Reshaping a minibinder against a bacterial sulfurtransferase

A tyrosine sits in a loop of a bacterial rhodanese-related sulfurtransferase, offering a binder both an aromatic ring and a hydroxyl group. Nearby are a second loop, carrying an aspartate and an asparagine, and strands that mix nonpolar and charged side chains.

The target sequence is: MPNGTMSNLERLQAWYQAQCNEDWEHQFGVKISTLDNPGWKLEIDLEGTELEKAQFDELKVNYDSESDWIICQVKDRKFVGASGPLLLDKMVAAFLEWSDSIQKIQARDAVNCASAKSVKRQE

The starting design is an 82-residue minibinder: MSDDEAFAIFSRRAGLRRTRRDVVFDAETEGEAGLRQLRRVVGLLQREAILESDPEYAEGFERLYRRLRALYRRVARRLAAQ

Folding the sequences together gives this model.
Amino acid sequence: MPNGTMSNLERLQAWYQAQCNEDWEHQFGVKISTLDNPGWKLEIDLEGTELEKAQFDELKVNYDSESDWIICQVKDRKFVGASGPLLLDKMVAAFLEWSDSIQKIQARDAVNCASAKSVKRQE
Amino acid sequence: MSDDEAFAIFSRRAGLRRTRRDVVFDAETEGEAGLRQLRRVVGLLQREAILESDPEYAEGFERLYRRLRALYRRVARRLAAQ
């Protein structure tokens, strides 16, 4: 249902808002632009975020196709994606799925460090 | 990095068995077929420049992309005027 499911644009906006701390947003952000390929480019700054040191497995699908290609990678502390004209939403989805996966890992690690079952490991 | 060096690296990665001079020659002499080949090369060069992590290679691919795009536009205008 619409109220229970956010669009990928709404999710990207929420991610961006979560990074804003009266400092980060004055230097970093999200850029979306067109390419005369044709297509889209997506750049998301990762410096100072939970994703800064996280690994991203490069996404490279239909690379030499005219229109349904998509490439995404992390380099120089940025998520950098490019795609054909109808695949902007899929690039945003790839970023958000990665971000969600890293958050789940970090949440699990925090619980394990604090939990009574994991206390023996800390000794 | 020269344009010929950058093209050779790009061509190997893209699986093309063409030199920069081959592509330029075909664009200038083979009409719409040569222009279609150049259009494809220009697109792939831009994608390769975006993917490249080494700054020197990225700059080489970007420069080459801009030069071949200019050729594409020039040849396309000439063919449209015929």

Every structure here, and everything described as an effect on binding, is a computational prediction rather than a measurement.

The binder meets the target mainly through its third helix, with additions from the following loop and the fourth helix. Each variant is built on the best design so far and compared with it. Target residues are always identified as such, and all others belong to the binder.

What do two tryptophans, L44W and R47W, do on the third helix? L44 only grazes target Y63 and D64, while R47 lies against target N37, Y63 and W69, hydrogen bonding to target N37 and the backbone of target Y63 and S65. The modelled interaction gets much weaker, and no reliable bound arrangement emerges. A rigid ring probably cannot reproduce arginine's bonds, though either substitution could be responsible.

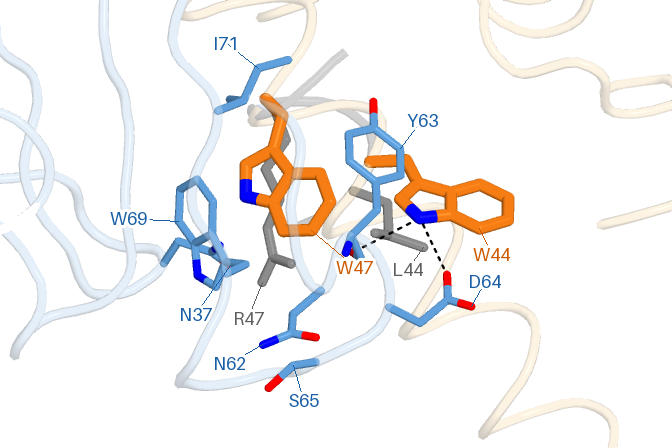
R47W and L44W near target N37, Y63 and W69, with old side chains in gray, new ones in orange and target residues in blue. Throughout, dashed lines are the polar contacts of just the one model drawn; the discussion ignores those that don't recur across predictions.

How about L44M with Q46R? L44 is at the fringe of the interface, whereas Q46 rests on target L35 and hydrogen bonds to target N37. The pair is predicted to be very harmful. The binder cannot be placed with confidence, so there are no new contacts to explain why.

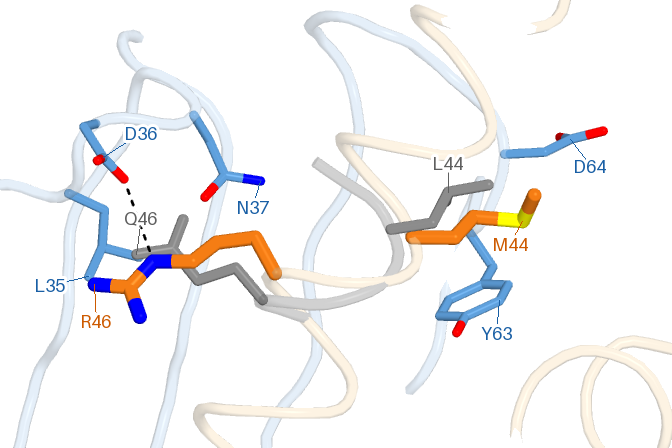
Q46R and L44M with target L35, D36, N37 and Y63.

What follows from R39V and L51D, toward opposite ends of that helix? R39 bonds to the backbone of target N37, and L51 sits against target Y63 and I71. The modelled interaction weakens sharply, leaving no dependable pose. Putting a carboxylate against nonpolar surface is a plausible cost, and valine also cannot make the arginine's hydrogen bond.

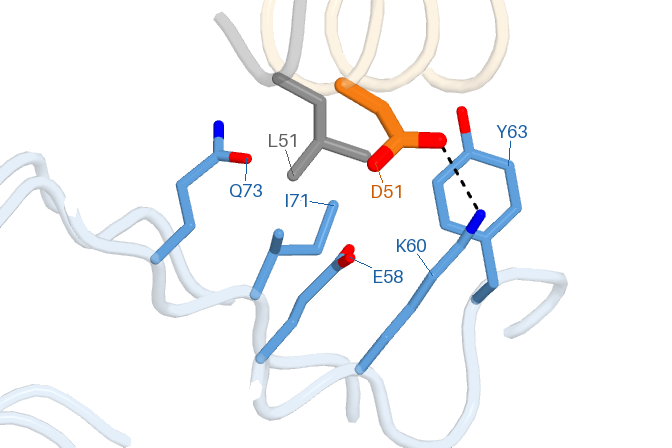
L51D among target E58, K60, Y63, I71 and Q73.

What if the neighbours change together, as R47E and E48D? R47 bridges the two target loops, and E48 hydrogen bonds to target Y63. This is predicted to be very harmful, and the binder's position becomes uncertain. Glutamate cannot donate side-chain hydrogen bonds as arginine does and may be repelled by target D64 and E66, although shortening E48 could matter too.

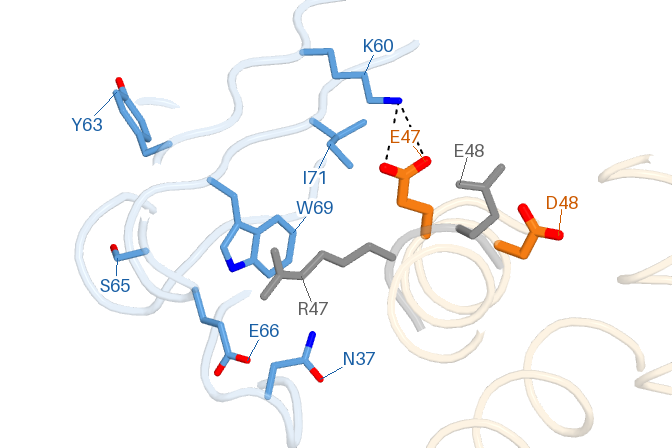
R47E and E48D with target N37, Y63, S65, E66 and W69.

How does the design respond to G43N and R69K? G43 bonds to target N37 through its backbone, and R69, on the fourth helix, forms a salt bridge with target D36. The modelled interaction gets stronger, and both substitutions are carried forward. N43 keeps the original bond, leans on target N37 and adds a hydrogen bond to that residue's backbone, while K69 preserves the salt bridge. The added contacts suggest N43 contributes, but this variant does not separate the two.

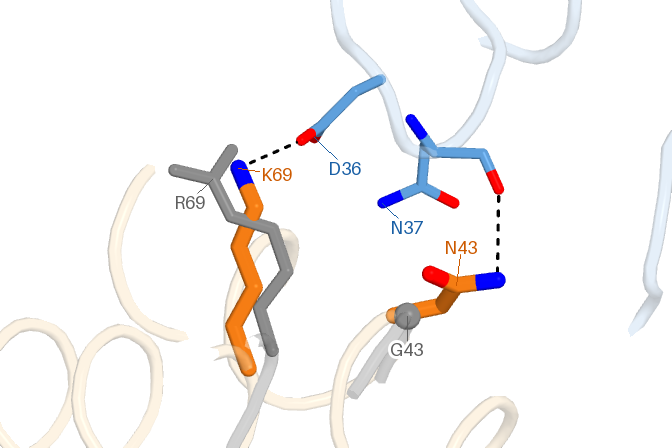
G43N and R69K beside target D36 and N37.

What comes of E48Y with Y65H? E48 hydrogen bonds to target Y63, and Y65, on the fourth helix, to target D36. The combination is predicted to be harmful. Y48 trades the hydrogen bond for packing against target Y63, H65 makes no lasting contact, and L44 loses the hold it had on target Y63. The larger ring at position 48 may disturb how the helix meets that loop.

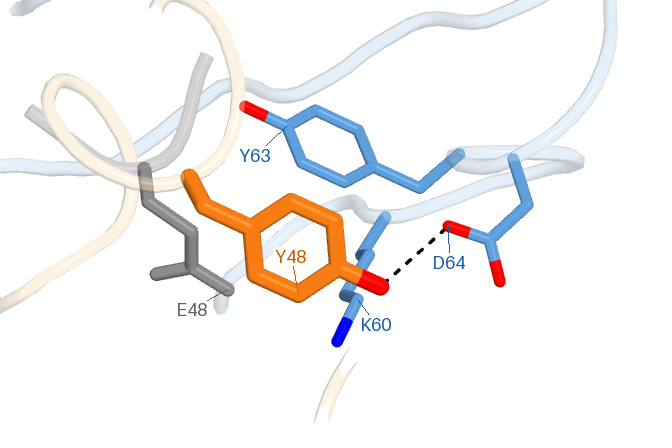
E48Y with target K60, Y63 and D64.

And if Y65H is paired with R63A? Y65 bonds to target D36, while R63, on the same helix, has no regular partner on the target. The modelled interaction gets stronger, making this the best design so far. Neither new residue steadily touches the target. Elsewhere, the backbone of A49 gains a bond to target K75 and Q46 leaves target L35. These contacts do not readily explain the gain, but the result points to E48Y as the likelier problem in the previous variant.

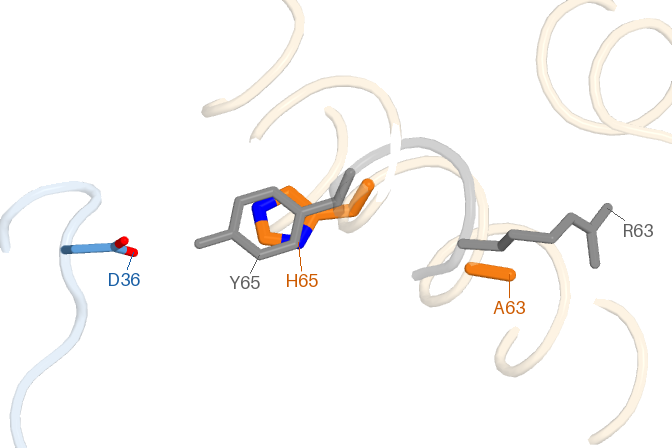
Y65H and R63A shown with target D36.

What happens with L51K and E52L, where the third helix runs into the loop? L51 now rests against target E58, K60 and I71, and the backbone of E52 bonds to target K75. The modelled interaction gets far weaker, with no convincing complex. Lysine may be a poor partner for target I71 and K60, though the loss of the glutamate could share the blame.

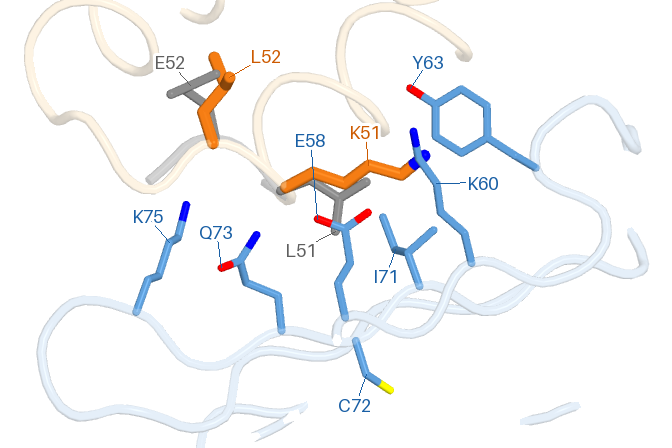
L51K and E52L laid onto the earlier design's pose, near target E58, K60, I71 and K75.

How do E48Q and I50S fare? E48 bonds to target Y63, and I50 nestles among target L35, I71 and A82 on the strands. They are predicted to be very harmful together, and no trustworthy pose remains. Serine is probably too small and polar to cover this hydrophobic patch, but its effect is not isolated.

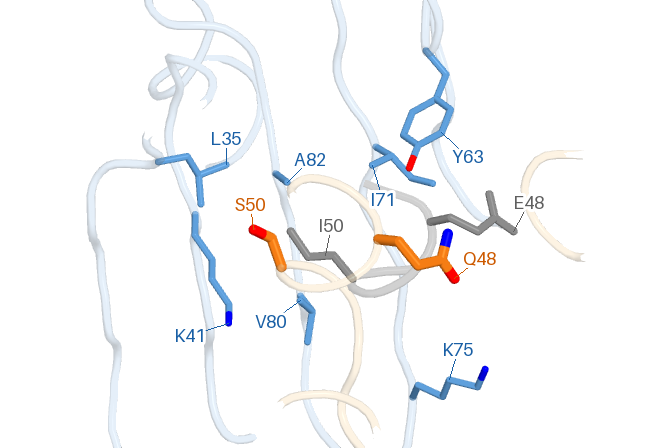
I50S and E48Q with target L35, Y63, I71 and A82.

What about adding charges through Q46D and S53R? Q46 hydrogen bonds to target N37, and S53, in the loop, to target Q73. The modelled interaction gets weaker. D46 keeps its bond but brings a negative charge close to target D36, R53 lies against target Q73 without bonding, and I50 slips off target L35. Repulsion between the two aspartates is a likely contributor.

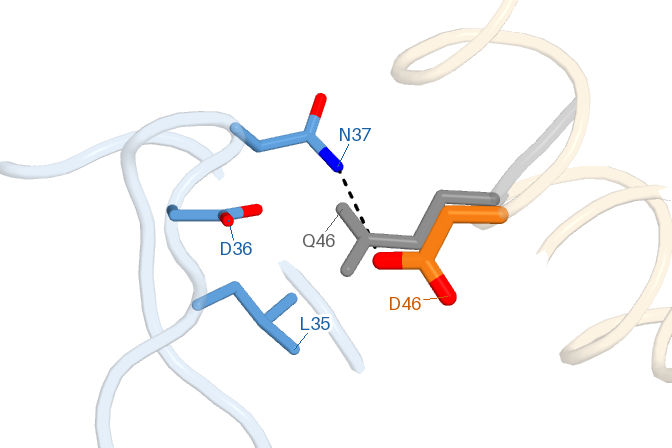
Q46D beside target L35, D36 and N37.

Where do R47H and E52N lead? R47 engages target N37, Y63, S65 and W69, while E52 makes its backbone bond to target K75. The result is a much weaker modelled interaction. The binder shifts, with H47 landing on target I71 and Q73, N52 losing steady contact and N43 rearranging its hold on target N37. Histidine seems too short to span the two loops.

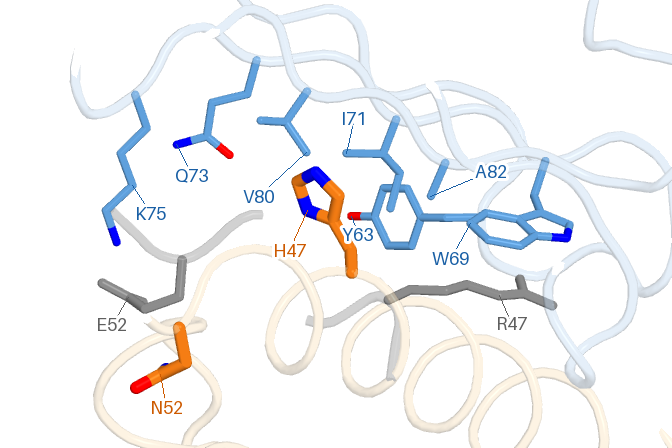
R47H and E52N with target Y63, W69, I71, Q73 and K75.

What does N43G, a return to glycine, do alongside Q46M? Both N43 and Q46 hydrogen bond to target N37. The change is predicted to be very harmful. G43 hardly reaches target N37, and M46 settles on target L35 and W69 while I50 loses target L35 and A82. A new salt bridge from R73 to target D36 does not make up the difference. Losing the polar grip probably hurts, and methionine may also displace I50.

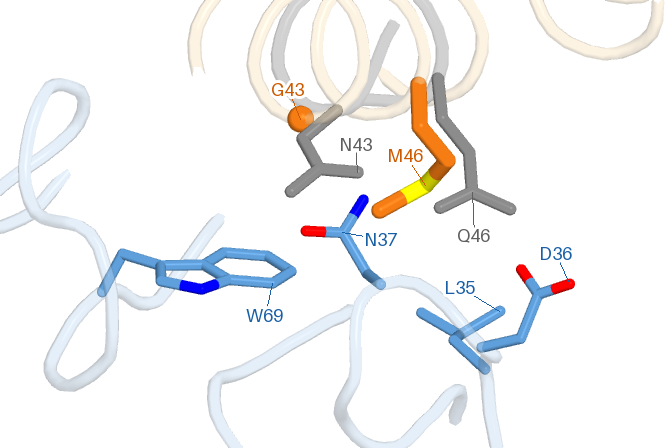
Q46M and N43G with target L35, D36, N37 and W69.

How do R40K and A49L play out? R40 brushes target D64, and A49 bonds through its backbone to target K75. Here the modelled interaction weakens. Neither replacement keeps a stable contact, and L51 parts from target E58 and K60. The bulkier leucine may act indirectly, by changing how the end of the helix sits.

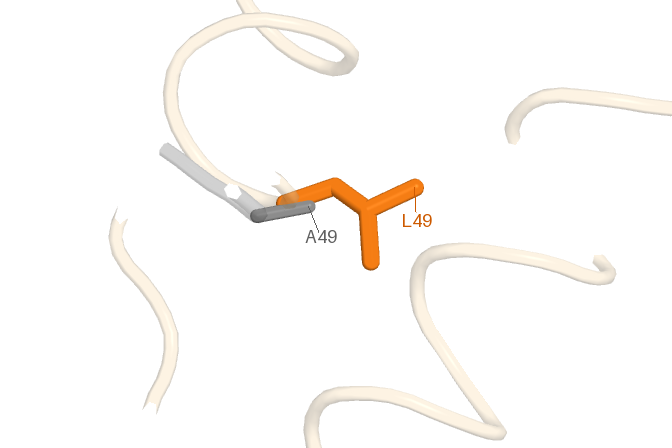
A49L on the binder, with no target residue close enough to be drawn.

What is the effect of L44F with R47H? L44 now lies against target Y63 and D64, next to where R47 covers target Y63 and W69. The modelled interaction becomes far weaker, without a well-defined pose. Both variants containing H47 do badly, which casts suspicion on the histidine without clearing the phenylalanine.

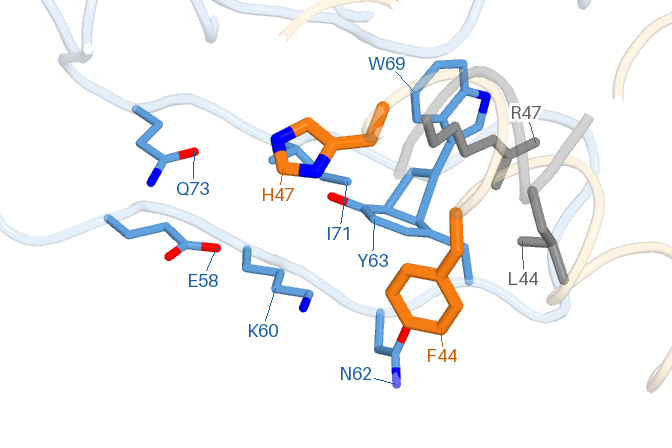
R47H and L44F with target K60, Y63, W69 and I71.

What if two nonpolar residues turn polar, through L44N and I50D? L44 touches target Y63 and D64, and I50 covers target L35, I71 and A82. This variant is predicted to be very harmful, and its placement is unresolved. Burying aspartate on a nonpolar patch should be costly, an inference that agrees with the variant containing I50S.

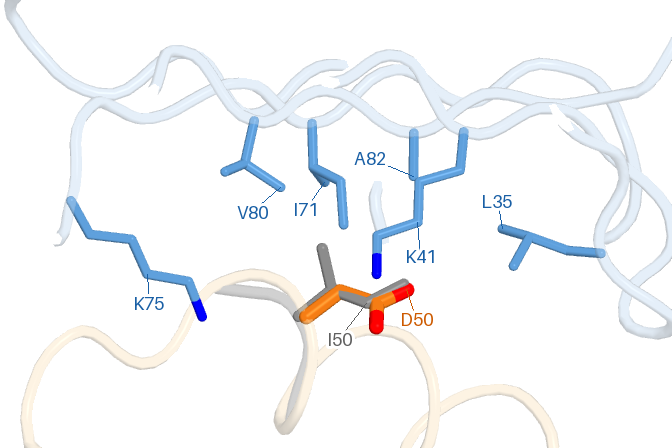
I50D laid onto the earlier design's pose, near target L35, I71, V80 and A82.

What does L51W do by itself? L51 sits against target E58, K60 and I71. The modelled interaction gets much stronger, and the substitution joins the best design so far. W51 keeps those partners, extends onto target Q73 and bonds to it through its own backbone. Q46 regains target L35, and the backbone of R47 replaces that of L44 in bonding to target Y63, although A49 loses target K75 and I50 loses target I71. The broad indole ring probably covers the isoleucine and the carbon stems of the surrounding polar side chains more fully than leucine can.

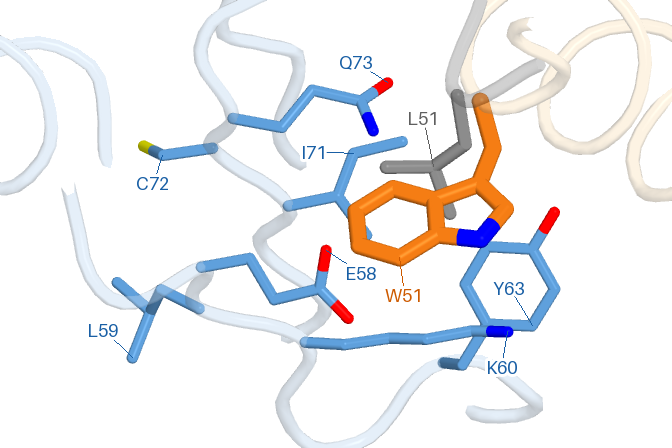
L51W among target E58, K60, Y63, I71 and Q73.

How about L44E with S53K? In the updated design, L44 only skims target Y63 and D64, as S53 does target Q73 and K75. The pair is predicted to be harmful. K53 gains a salt bridge to target E58 and lies along target Q73 and K75, while E44 scarcely meets target Y63. The contacts alone do not explain the loss, though glutamate may be unwelcome beside an acidic loop.

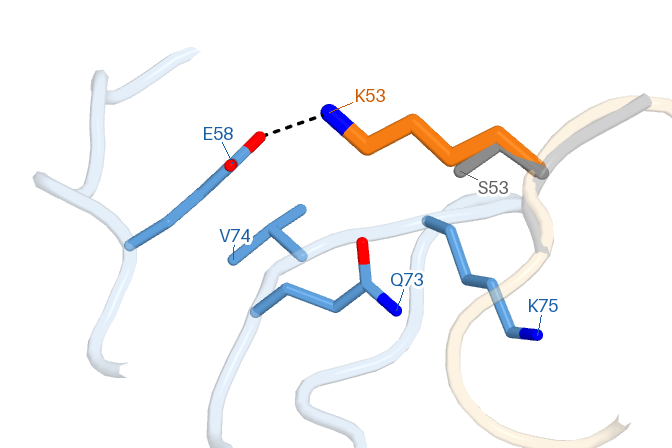
S53K with target E58, Q73 and K75.

What changes with R47K alone? R47 hydrogen bonds to and rests on target N37, while also engaging target Y63, S65 and W69. The modelled interaction gets weaker. K47 keeps those last contacts but loses target N37, even as R39 picks up a bond to that residue's backbone. Since the charge is unchanged, arginine's advantage probably lies in its wide guanidinium group, which can reach both loops at once.

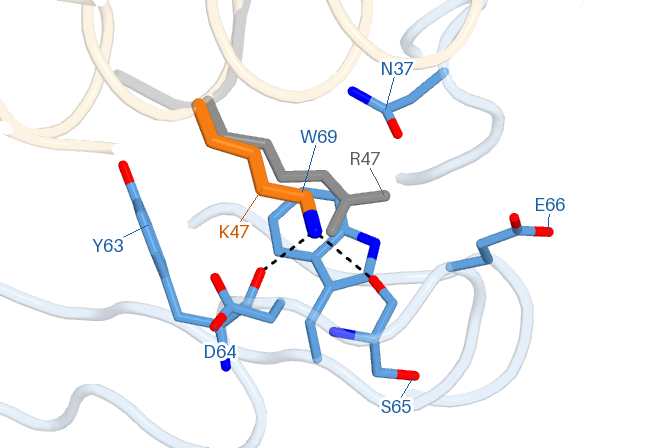
R47K with target N37, Y63, S65 and W69.

The best design overall carries G43N, L51W, R63A, Y65H and R69K. Its interface is confidently predicted, and its modelled interaction is much stronger than that of the starting design.

Its sequence is: MSDDEAFAIFSRRAGLRRTRRDVVFDAETEGEAGLRQLRRVVNLLQREAIWESDPEYAEGFEALHRRLKALYRRVARRLAAQ

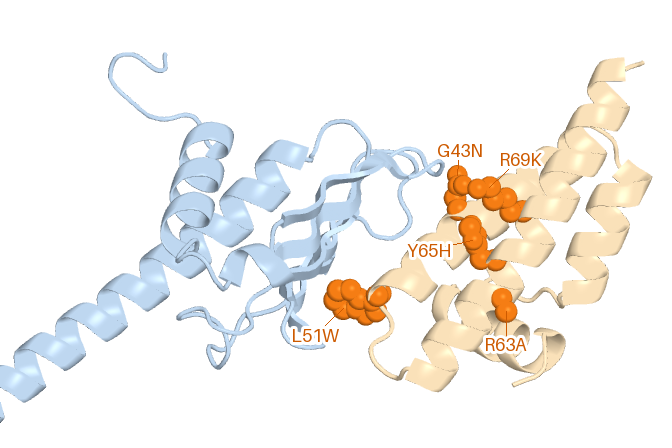
The whole final complex, with the target in pale blue, the binder in pale orange and side chains that differ from the start as orange spheres.

For this target, the predictions favor a helix that hydrogen bonds to the loops and lays nonpolar side chains on the strands. The clearest evidence, from single substitutions, supports tryptophan at binder position 51, over target E58, K60, I71 and Q73, and arginine at position 47, linking target N37 to the loop around target Y63. Paired substitutions suggest keeping amides at positions 43 and 46 for target N37, a hydrophobic residue at 50 for target L35 and A82, and glutamate at 48 for target Y63. Either lysine or arginine at 69 can pair with target D36.

The predictions disfavor variants with polar or charged replacements at binder positions 50 and 51, acidic residues at 44, 46 or 47 near the target's acidic loops, and any tested replacement for R47, even one that keeps its charge.